# Fitting a helical minibinder to the sheet of S-adenosylmethionine decarboxylase proenzyme

An exposed β-sheet poses an awkward chemical problem: a partner must cover its hydrophobic side chains while compensating any polar groups that it strips of water. This site on S-adenosylmethionine decarboxylase proenzyme mixes the two closely, with histidines, serines and charged residues among the aliphatic ones. The partner here was an 85-residue minibinder.

Target sequence: MGIHVIAELLGVDPRKISRVEIIRPILNRVISKSGLNCISSHYHQFEEYGVSAVYLLSESHLSVHTWPEYGYIALDIFTCGPDESALKAFRLLIEEFRPKIVKKKIIRRVPYAKGGCTDLEDSFGIEEVHLGAA

Starting binder: GDDGAEVSDEDVVREWYEVFAMLHRLAERGGKSRELVAEFMEENFPFQVELNRALVKGNMSQAELRRFRRKLRAAKEEIRRMAAQ

Folding the sequences together gives this model.
């Protein structure tokens, strides 16, 4: 059984998401506190500002892509296993980035027949969650 | 010229999972394989950004969905070649 969280975070402080050296420790903290086992991480610094980051995890991944000019993050977290690690990582990302608005899709699936996930509980939709101004 | 069958967001997401699963297995080997994964990821960030944003927005056209699927399938073939090294 697995879960995929696909989300947009809006109203994020641009300073937190402009440069690799700032976002890397934030993301490392999220991965560590979520109990996810990181195999490798990969970062790209866009010319003026903006970061793409991908963490390859044990049978999963976490990616974050930022547009500081809009205070915006596009992210996805996939885990093959109990839902709690992905949902915890997502909550920790919200705590760290303090977005004003969250748009998300949550897909529950088991993608492989043996030893993997298949797509049994599938939900597509956007849920807007408004958090208070920081 | 596409294959004619409709492509869903779910089809694209499934193929995207497969790419990451393959990269994960390759990176677990360590050494040269991990280096190849790092190079692949660096070259593919722009595509990943495009795909993530499109999936969150939704309402992709069939042309967009087919293009993403084609790129994901090409990525899987490239990763298979990397794994053979």
């Amino acid at each position: 059984m697995g879960i995929h969280v696909i989300a947009e975070l809006l109203g994020v402080d641009p300073r937190k998401i402009s440069r690799v050296e700032i976002i890397r420790p934030i993301l490392n903290r999220v991965i560590s506190k979520s109990g996810l086992n990181c195999i490798s991480s990969h970062y790209h610094q866009f010319e003026e500002y903006g970061v793409s980051a991908v963490y390859l995890l044990s049978e999963s991944h976490l990616s974050v892509h930022t547009w500081p000019e809009y205070g915006y993050i596009a992210l996805d977290i996939f885990t093959c296993g109990p839902d709690e690690s992905a949902l915890k990582a997502f909550r920790l990302l919200i705590e760290e980035f303090r977005p004003k608005i969250v748009k998300k899709k949550i897909i529950r699936r088991v993608p492989y027949a043996k030893g993997g996930c298949t797509d049994l509980e599938d939900s597509f939709g956007i849920e807007e969650v408004h958090l208070g101004a920081a | 010229g596409d294959d004619g069958a409709e492509v869903s967001d779910e089809d694209v997401v499934r193929e995207w999972y497969e790419v990451f699963a393959m990269l994960h297995r390759l990176a677990e080997r360590g050494g040269k394989s991990r280096e190849l994964v790092a190079e692949f990821m660096e070259e593919n960030f722009p595509f990943q950004v495009e795909l993530n944003r499109a999936l969150v927005k939704g309402n992709m056209s069939q042309a967009e969905l087919r293009r993403f699927r084609r790129k994901l399938r090409a990525a899987k073939e490239e990763i298979r070649r990397m794994a053979a090294q």

All structures and changes in binding came from computation, and none was measured. Each variant was built on the best design so far, called the baseline, and every substitution was in the binder.

## 1. H24A, A27E and M41L

In predicted binding, H24A, A27E and M41L were a large improvement over the start, which had no reliable bound arrangement. On the first helix, binder E27 hydrogen-bonded to target S40 and H42, while the small A24 only grazed target I39, L56 and L57. On the second, binder L41 lay against target H42 and V54.

A carboxylate suits serine and histidine donors, and leucine suits valine, but no substitution could be credited alone. All three were carried forward.

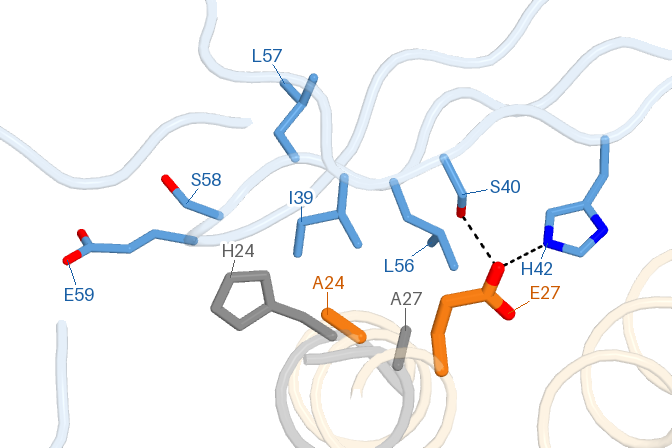
H24A and A27E near target I39, S40, H42 and L56, with old side chains gray, new ones orange and target residues blue. Each close-up shows one of several predicted models, with close polar atoms joined by dashes; a bond that most other predictions lack is treated as absent in the text.

## 2. V13Q, R14Q and E27Q

The binding outlook for V13Q, R14Q and E27Q was likely negative. Binder Q13 and Q14 gained hydrogen bonds to target H4 and R109, respectively, but Q27 lost those to target S40 and H42. The new bonds may not have repaid that loss and the cost of desolvating the amides.

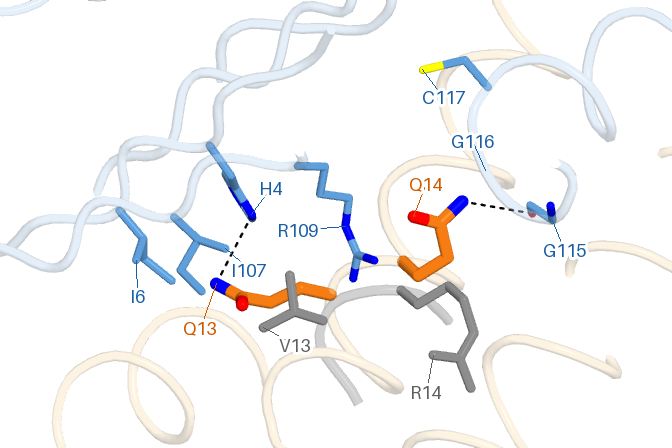
V13Q and R14Q near target H4, I107, R109 and G116.

## 3. A5E, W16Q and E27A

Together, A5E, W16Q and E27A were predicted to reduce affinity greatly. Binder position 5, in a loop, made no lasting contact either way. Binder W16 had covered target H4, I6 and D76, whereas glutamine scarcely reached H4 and D76, and A27 could not keep the glutamate's hydrogen bonds. Either first-helix loss could have been costly.

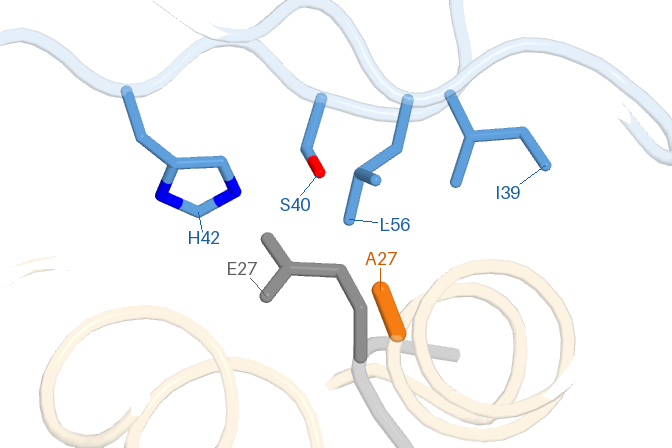
E27A near target I39, S40, H42 and L56.

## 4. F20L and V49L

F20L with V49L probably left the binder holding the target far less tightly. On the first helix, binder F20 had spanned target L56 and H61, but leucine kept only H61. On the second, binder L49 met target H65 and W67, as valine had. The contacts cast more suspicion on position 20, without isolating it.

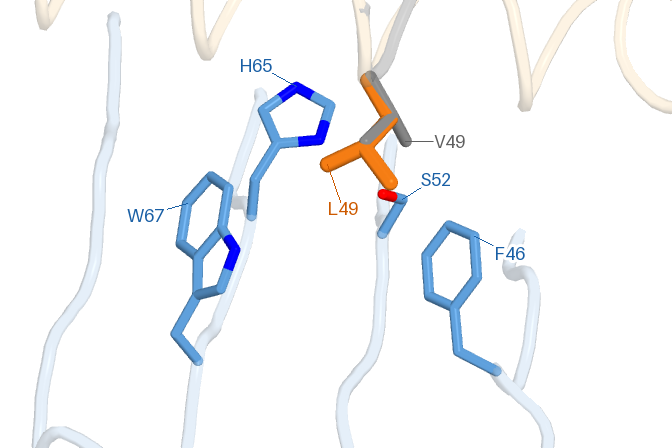
V49L near target H65 and W67, with the old binder laid onto the new pose.

## 5. R14K, E27H and A38E

Against the baseline, R14K, E27H and A38E likely lost heavily on binding. Binder H27 kept a hydrogen bond to target S40 but not H42. Binder K14 made no stable contact, and E38 only brushed target S40 and H42, perhaps bringing a charge near the sheet without a good partner.

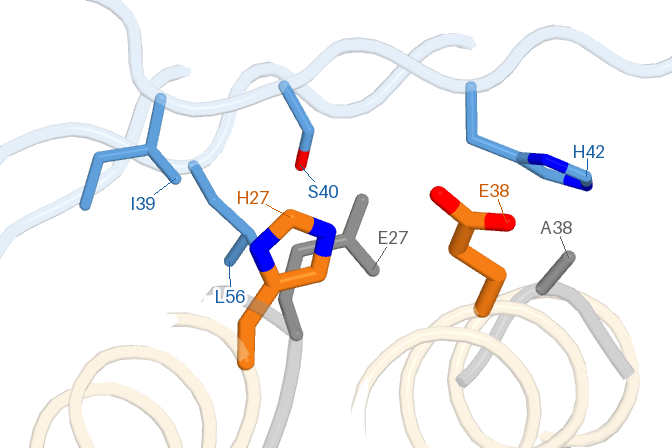
E27H and A38E near target I39, S40, H42 and L56.

## 6. E28V and V56W

With E28V and V56W, predicted affinity fell. Binder position 28 still touched target I39. Late in the second helix, binder W56 reached further than valine, hydrogen-bonding to target E8 and, through backbone, K105. However, binder D9 lost its salt bridge to target K105, and binder V13 and L41 lost hydrophobic contacts. Accommodating the indole may have disturbed the fit elsewhere.

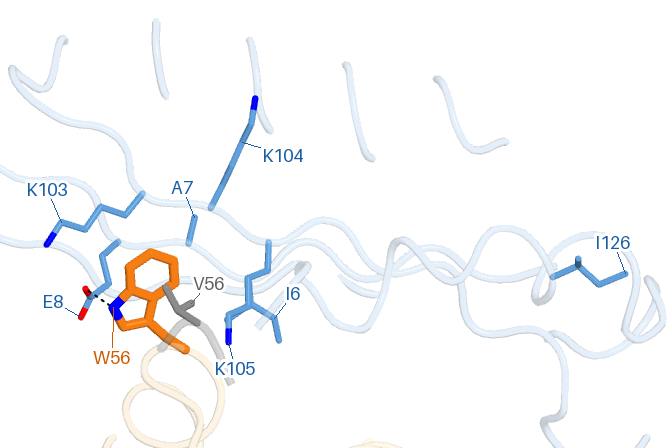
V56W near target I6, E8, K103, K104 and K105.

## 7. L23Y

L23Y was a step backward in modelled binding. On the first helix, tyrosine rested against target L56, which leucine had only skimmed. The contacts did not explain the loss.

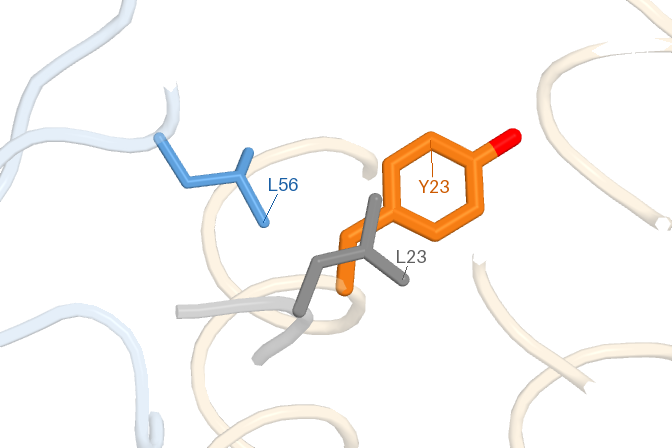
L23Y beside target L56.

## 8. F20L

For F20L alone, the predicted binding outlook was strongly negative. Binder L20 again kept target H61 and lost L56, while binder W16 came away from target H4. This substitution was thus enough for a large penalty, plausibly because leucine lacks the reach and flat face of a phenyl ring.

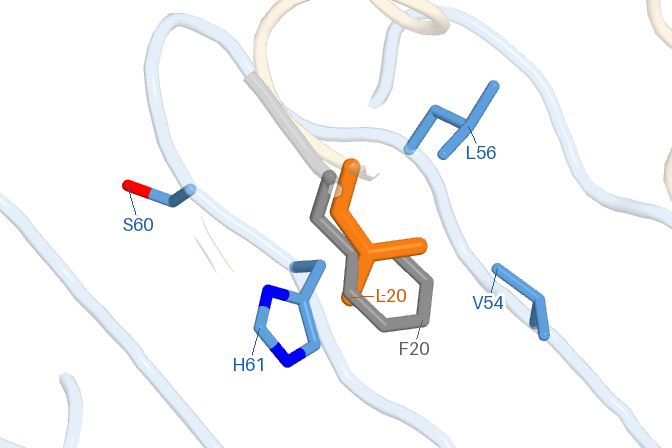
F20L near target V54, L56 and H61.

## 9. F20L and N52S

F20L with N52S was computed to be affinity-reducing. On the second helix, binder N52 had touched target I6 and hydrogen-bonded to the backbone of target A7; the shorter serine met target H65 instead. Binder L20 retained both target L56 and H61 here, which might explain the milder penalty than for F20L alone.

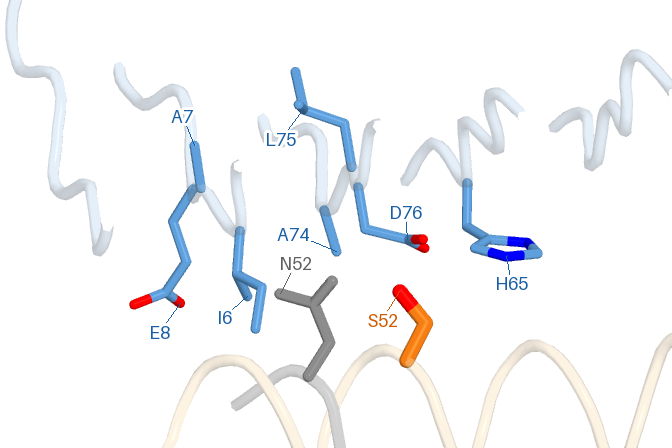
N52S near target I6, A7 and H65.

## 10. V13W

V13W probably loosened binding. Binder V13, early in the first helix, had sat against target H4 and I107, with a backbone hydrogen bond to target R109. Tryptophan touched target I107, R109 and D119 but gave up H4 and that bond, suggesting that a compact side chain fitted better.

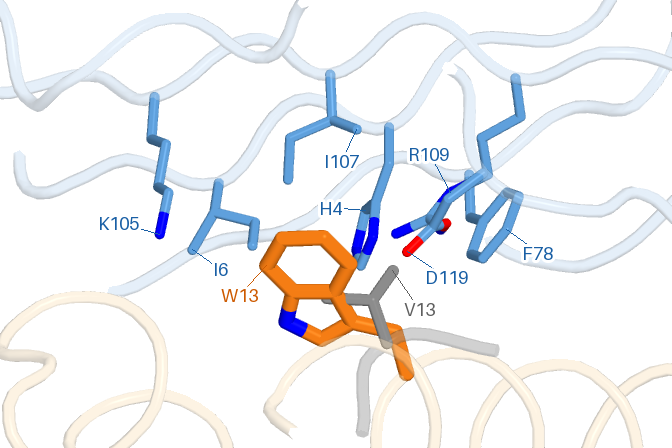
V13W near target H4, I107, R109 and D119.

## 11. F20Q

With F20Q, computed affinity dropped sharply. Binder Q20 kept target H61 and lost L56. A polar amide therefore replaced the ring no better than leucine had, consistent with a need for broad nonpolar surface here.

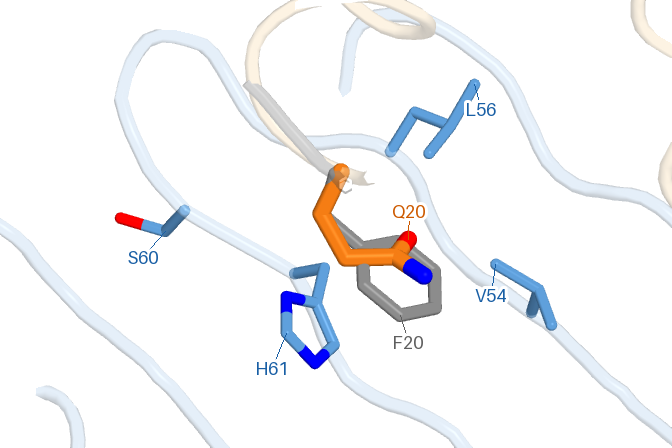
F20Q near target V54, L56 and H61.

## 12. F20L, A38L and E42F

F20L, A38L and E42F likely lost to the baseline on binding by a wide margin. The binder could no longer be placed reliably, so its new contacts were unknown. Beyond the cost of F20L, phenylalanine could not have supplied the hydrogen bond from binder E42, on the second helix, to target H44.

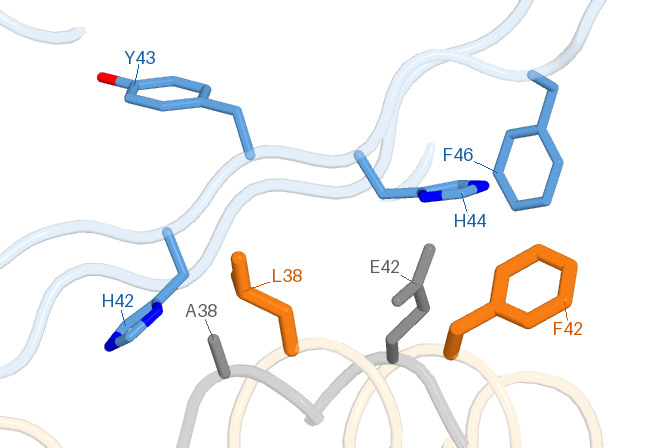
E42F and A38L near target H42, Y43, H44 and F46.

## 13. A38S and V56L

In terms of predicted binding, A38S with V56L improved on the baseline. Binder S38, like alanine, hardly met target H42. Binder L56 kept target I6 and K103 and exchanged A7 for E8, K104 and K105, whose side chains offer methylene surface despite their charges. Binder R34 and V37 also settled against target H42, and R34 bonded to the backbone of target S41, although V13 and E27 lost some packing.

Leucine may have offered reach without tryptophan's bulk, but neither substitution was isolated. Both entered the baseline.

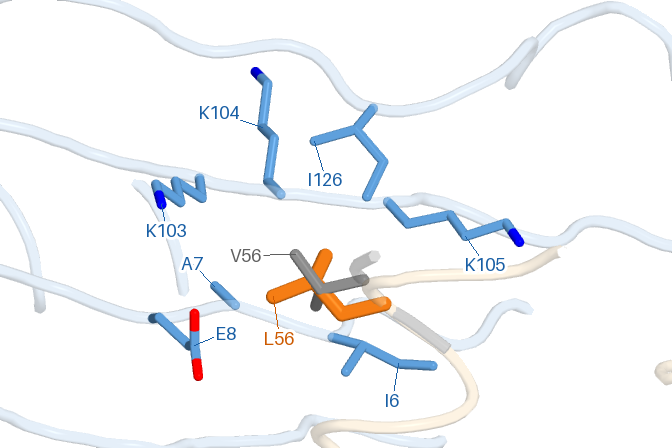
V56L near target I6, E8, K103, K104 and K105.

## 14. F20L and F45Y

The modelled outlook for F20L with F45Y was much weaker binding. Binder L20 lost target L56. Binder F45, midway along the second helix, had nestled among target H44, S52, V54 and H65, whereas tyrosine touched only target F46. The hydroxyl may have displaced the ring, though F20L alone could account for the outcome.

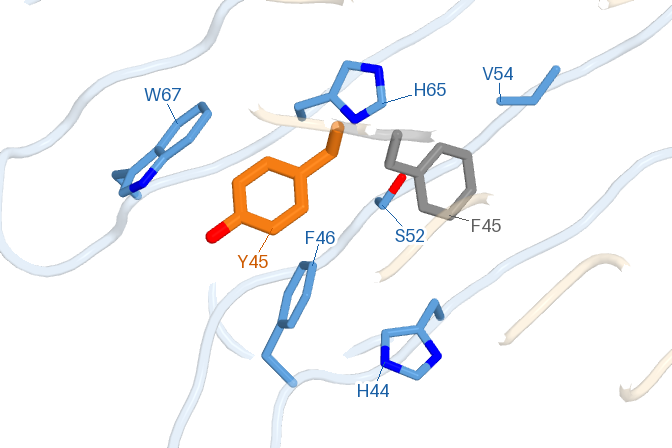
F45Y near target H44, F46, S52, V54 and H65.

## 15. Y17F and F20L

Y17F with F20L was predicted to lower affinity. On the first helix, binder Y17 had touched target F78 and C80; phenylalanine met target H4, H61, F78 and R109. That wider contact may have partly offset F20L, but binder L20 reached only target H61, and binder E27 and R34 lost hydrogen bonds.

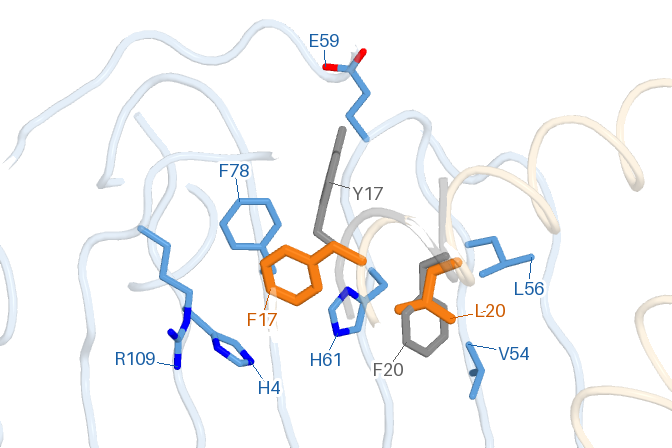
Y17F and F20L near target H4, L56, H61, F78 and R109.

## 16. Y17Q

Y17Q probably tightened binding. Binder Q17 gave up target C80, stayed against F78 and gained hydrogen bonds to H4 and R109. Binder V13, W16 and L23 also gained contacts with target I107, I6 and L56, respectively. A flexible amide seemingly suited these polar neighbors and let the helix sit better. Y17Q was carried forward.

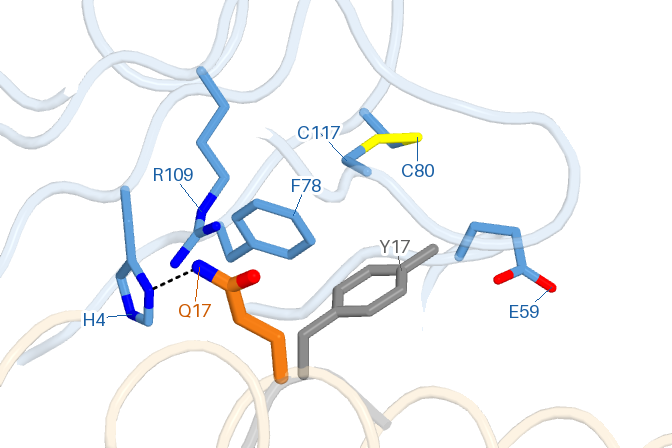
Y17Q near target H4, F78, C80 and R109.

## 17. E10N and F20L

With E10N and F20L, expected affinity fell steeply. Early in the first helix, binder N10 traded contact with target F124 for a hydrogen bond to target R109. Binder F20 had spanned target V54 and H61 in this baseline, and leucine kept only H61. Binder Q17 also lost its bond to target H4, suggesting a disturbance along the helix.

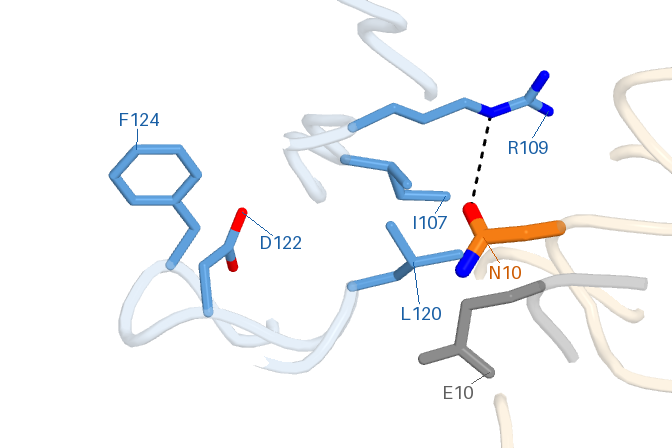
E10N near target R109 and F124.

## 18. E27L and R34S

Against the baseline, E27L with R34S likely lost on binding. Binder L27 touched target I39 but could not hydrogen-bond to S40 or H42, and binder S34 lost the arginine's bond to the backbone of target S41. A new bond from binder S38 to target H42 apparently did not compensate.

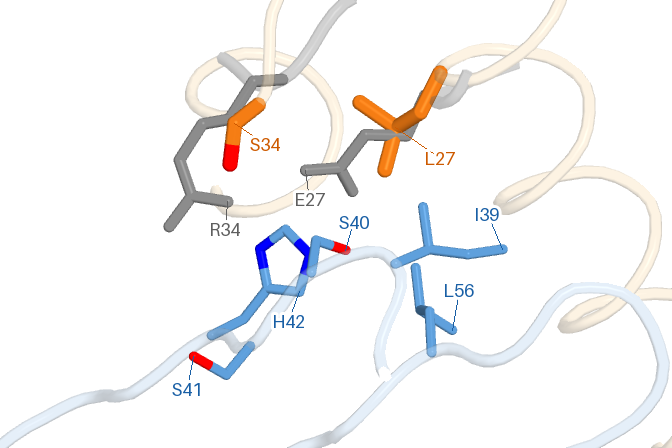
E27L and R34S near target I39, S40, S41 and H42.

## 19. L41G, Q48R and N52R

L41G, Q48R and N52R were a large step backward in predicted binding, and no dependable complex emerged. Glycine removed the side chain covering target H42 and V54 and may have weakened the second helix. Binder Q48 had hydrogen-bonded to target S63, H65 and D76, and N52 to the backbone of target A7. Arginines were perhaps too long for those places, but the effects could not be separated.

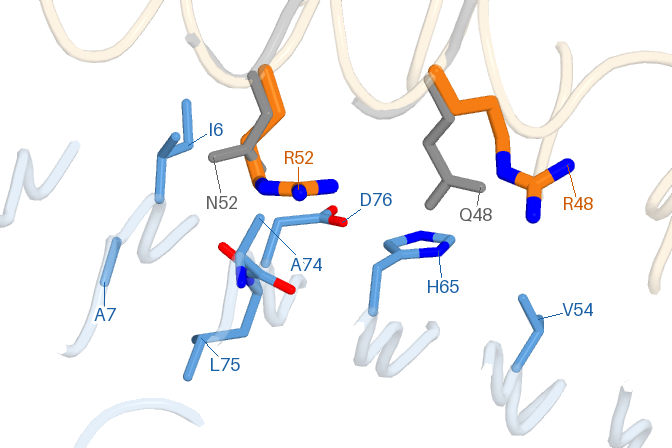
N52R and Q48R near target A7, H65 and D76, with the variant laid onto the earlier design's pose.

## What this target wants from a binder

The best design was variant 16, carrying Y17Q, H24A, A27E, A38S, M41L and V56L. It had a confidently modelled interface and was predicted to bind far better than the start.

Final binder: GDDGAEVSDEDVVREWQEVFAMLARLEERGGKSRELVSEFLEENFPFQVELNRALLKGNMSQAELRRFRRKLRAAKEEIRRMAAQ

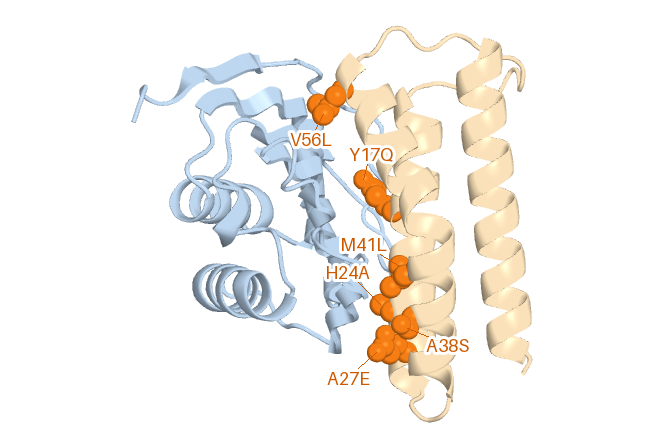
The whole final complex, with the target pale blue, the binder pale orange and side chains that differ from the start as orange spheres.

The predictions favored two helices laying hydrophobic side chains across the sheet. The clearest preference was for phenylalanine at binder position 20, beside target V54, L56 and H61. Binder W16, L41 and F45 extended that surface, although they were changed only in combinations. Compact V13 and medium-sized L56 served at its margins.

Polar target groups were best met by matching partners: binder Q17 for target H4 and R109, binder E27 and R34 for target S40 to H42, binder E42 for target H44, binder Q48 for target S63, H65 and D76, and binder N52 for the backbone of target A7. Of these, only Q17 was isolated by a single substitution.

The predictions disfavored leucine or glutamine at binder position 20, tryptophan at 13 and tyrosine at 23. With less certainty, they argued against replacing E27, or introducing tryptophan at 56, glycine at 41 or arginines at 48 and 52. Added contacts at one position often came with losses elsewhere, so each side chain was best judged by its effect on the whole interface.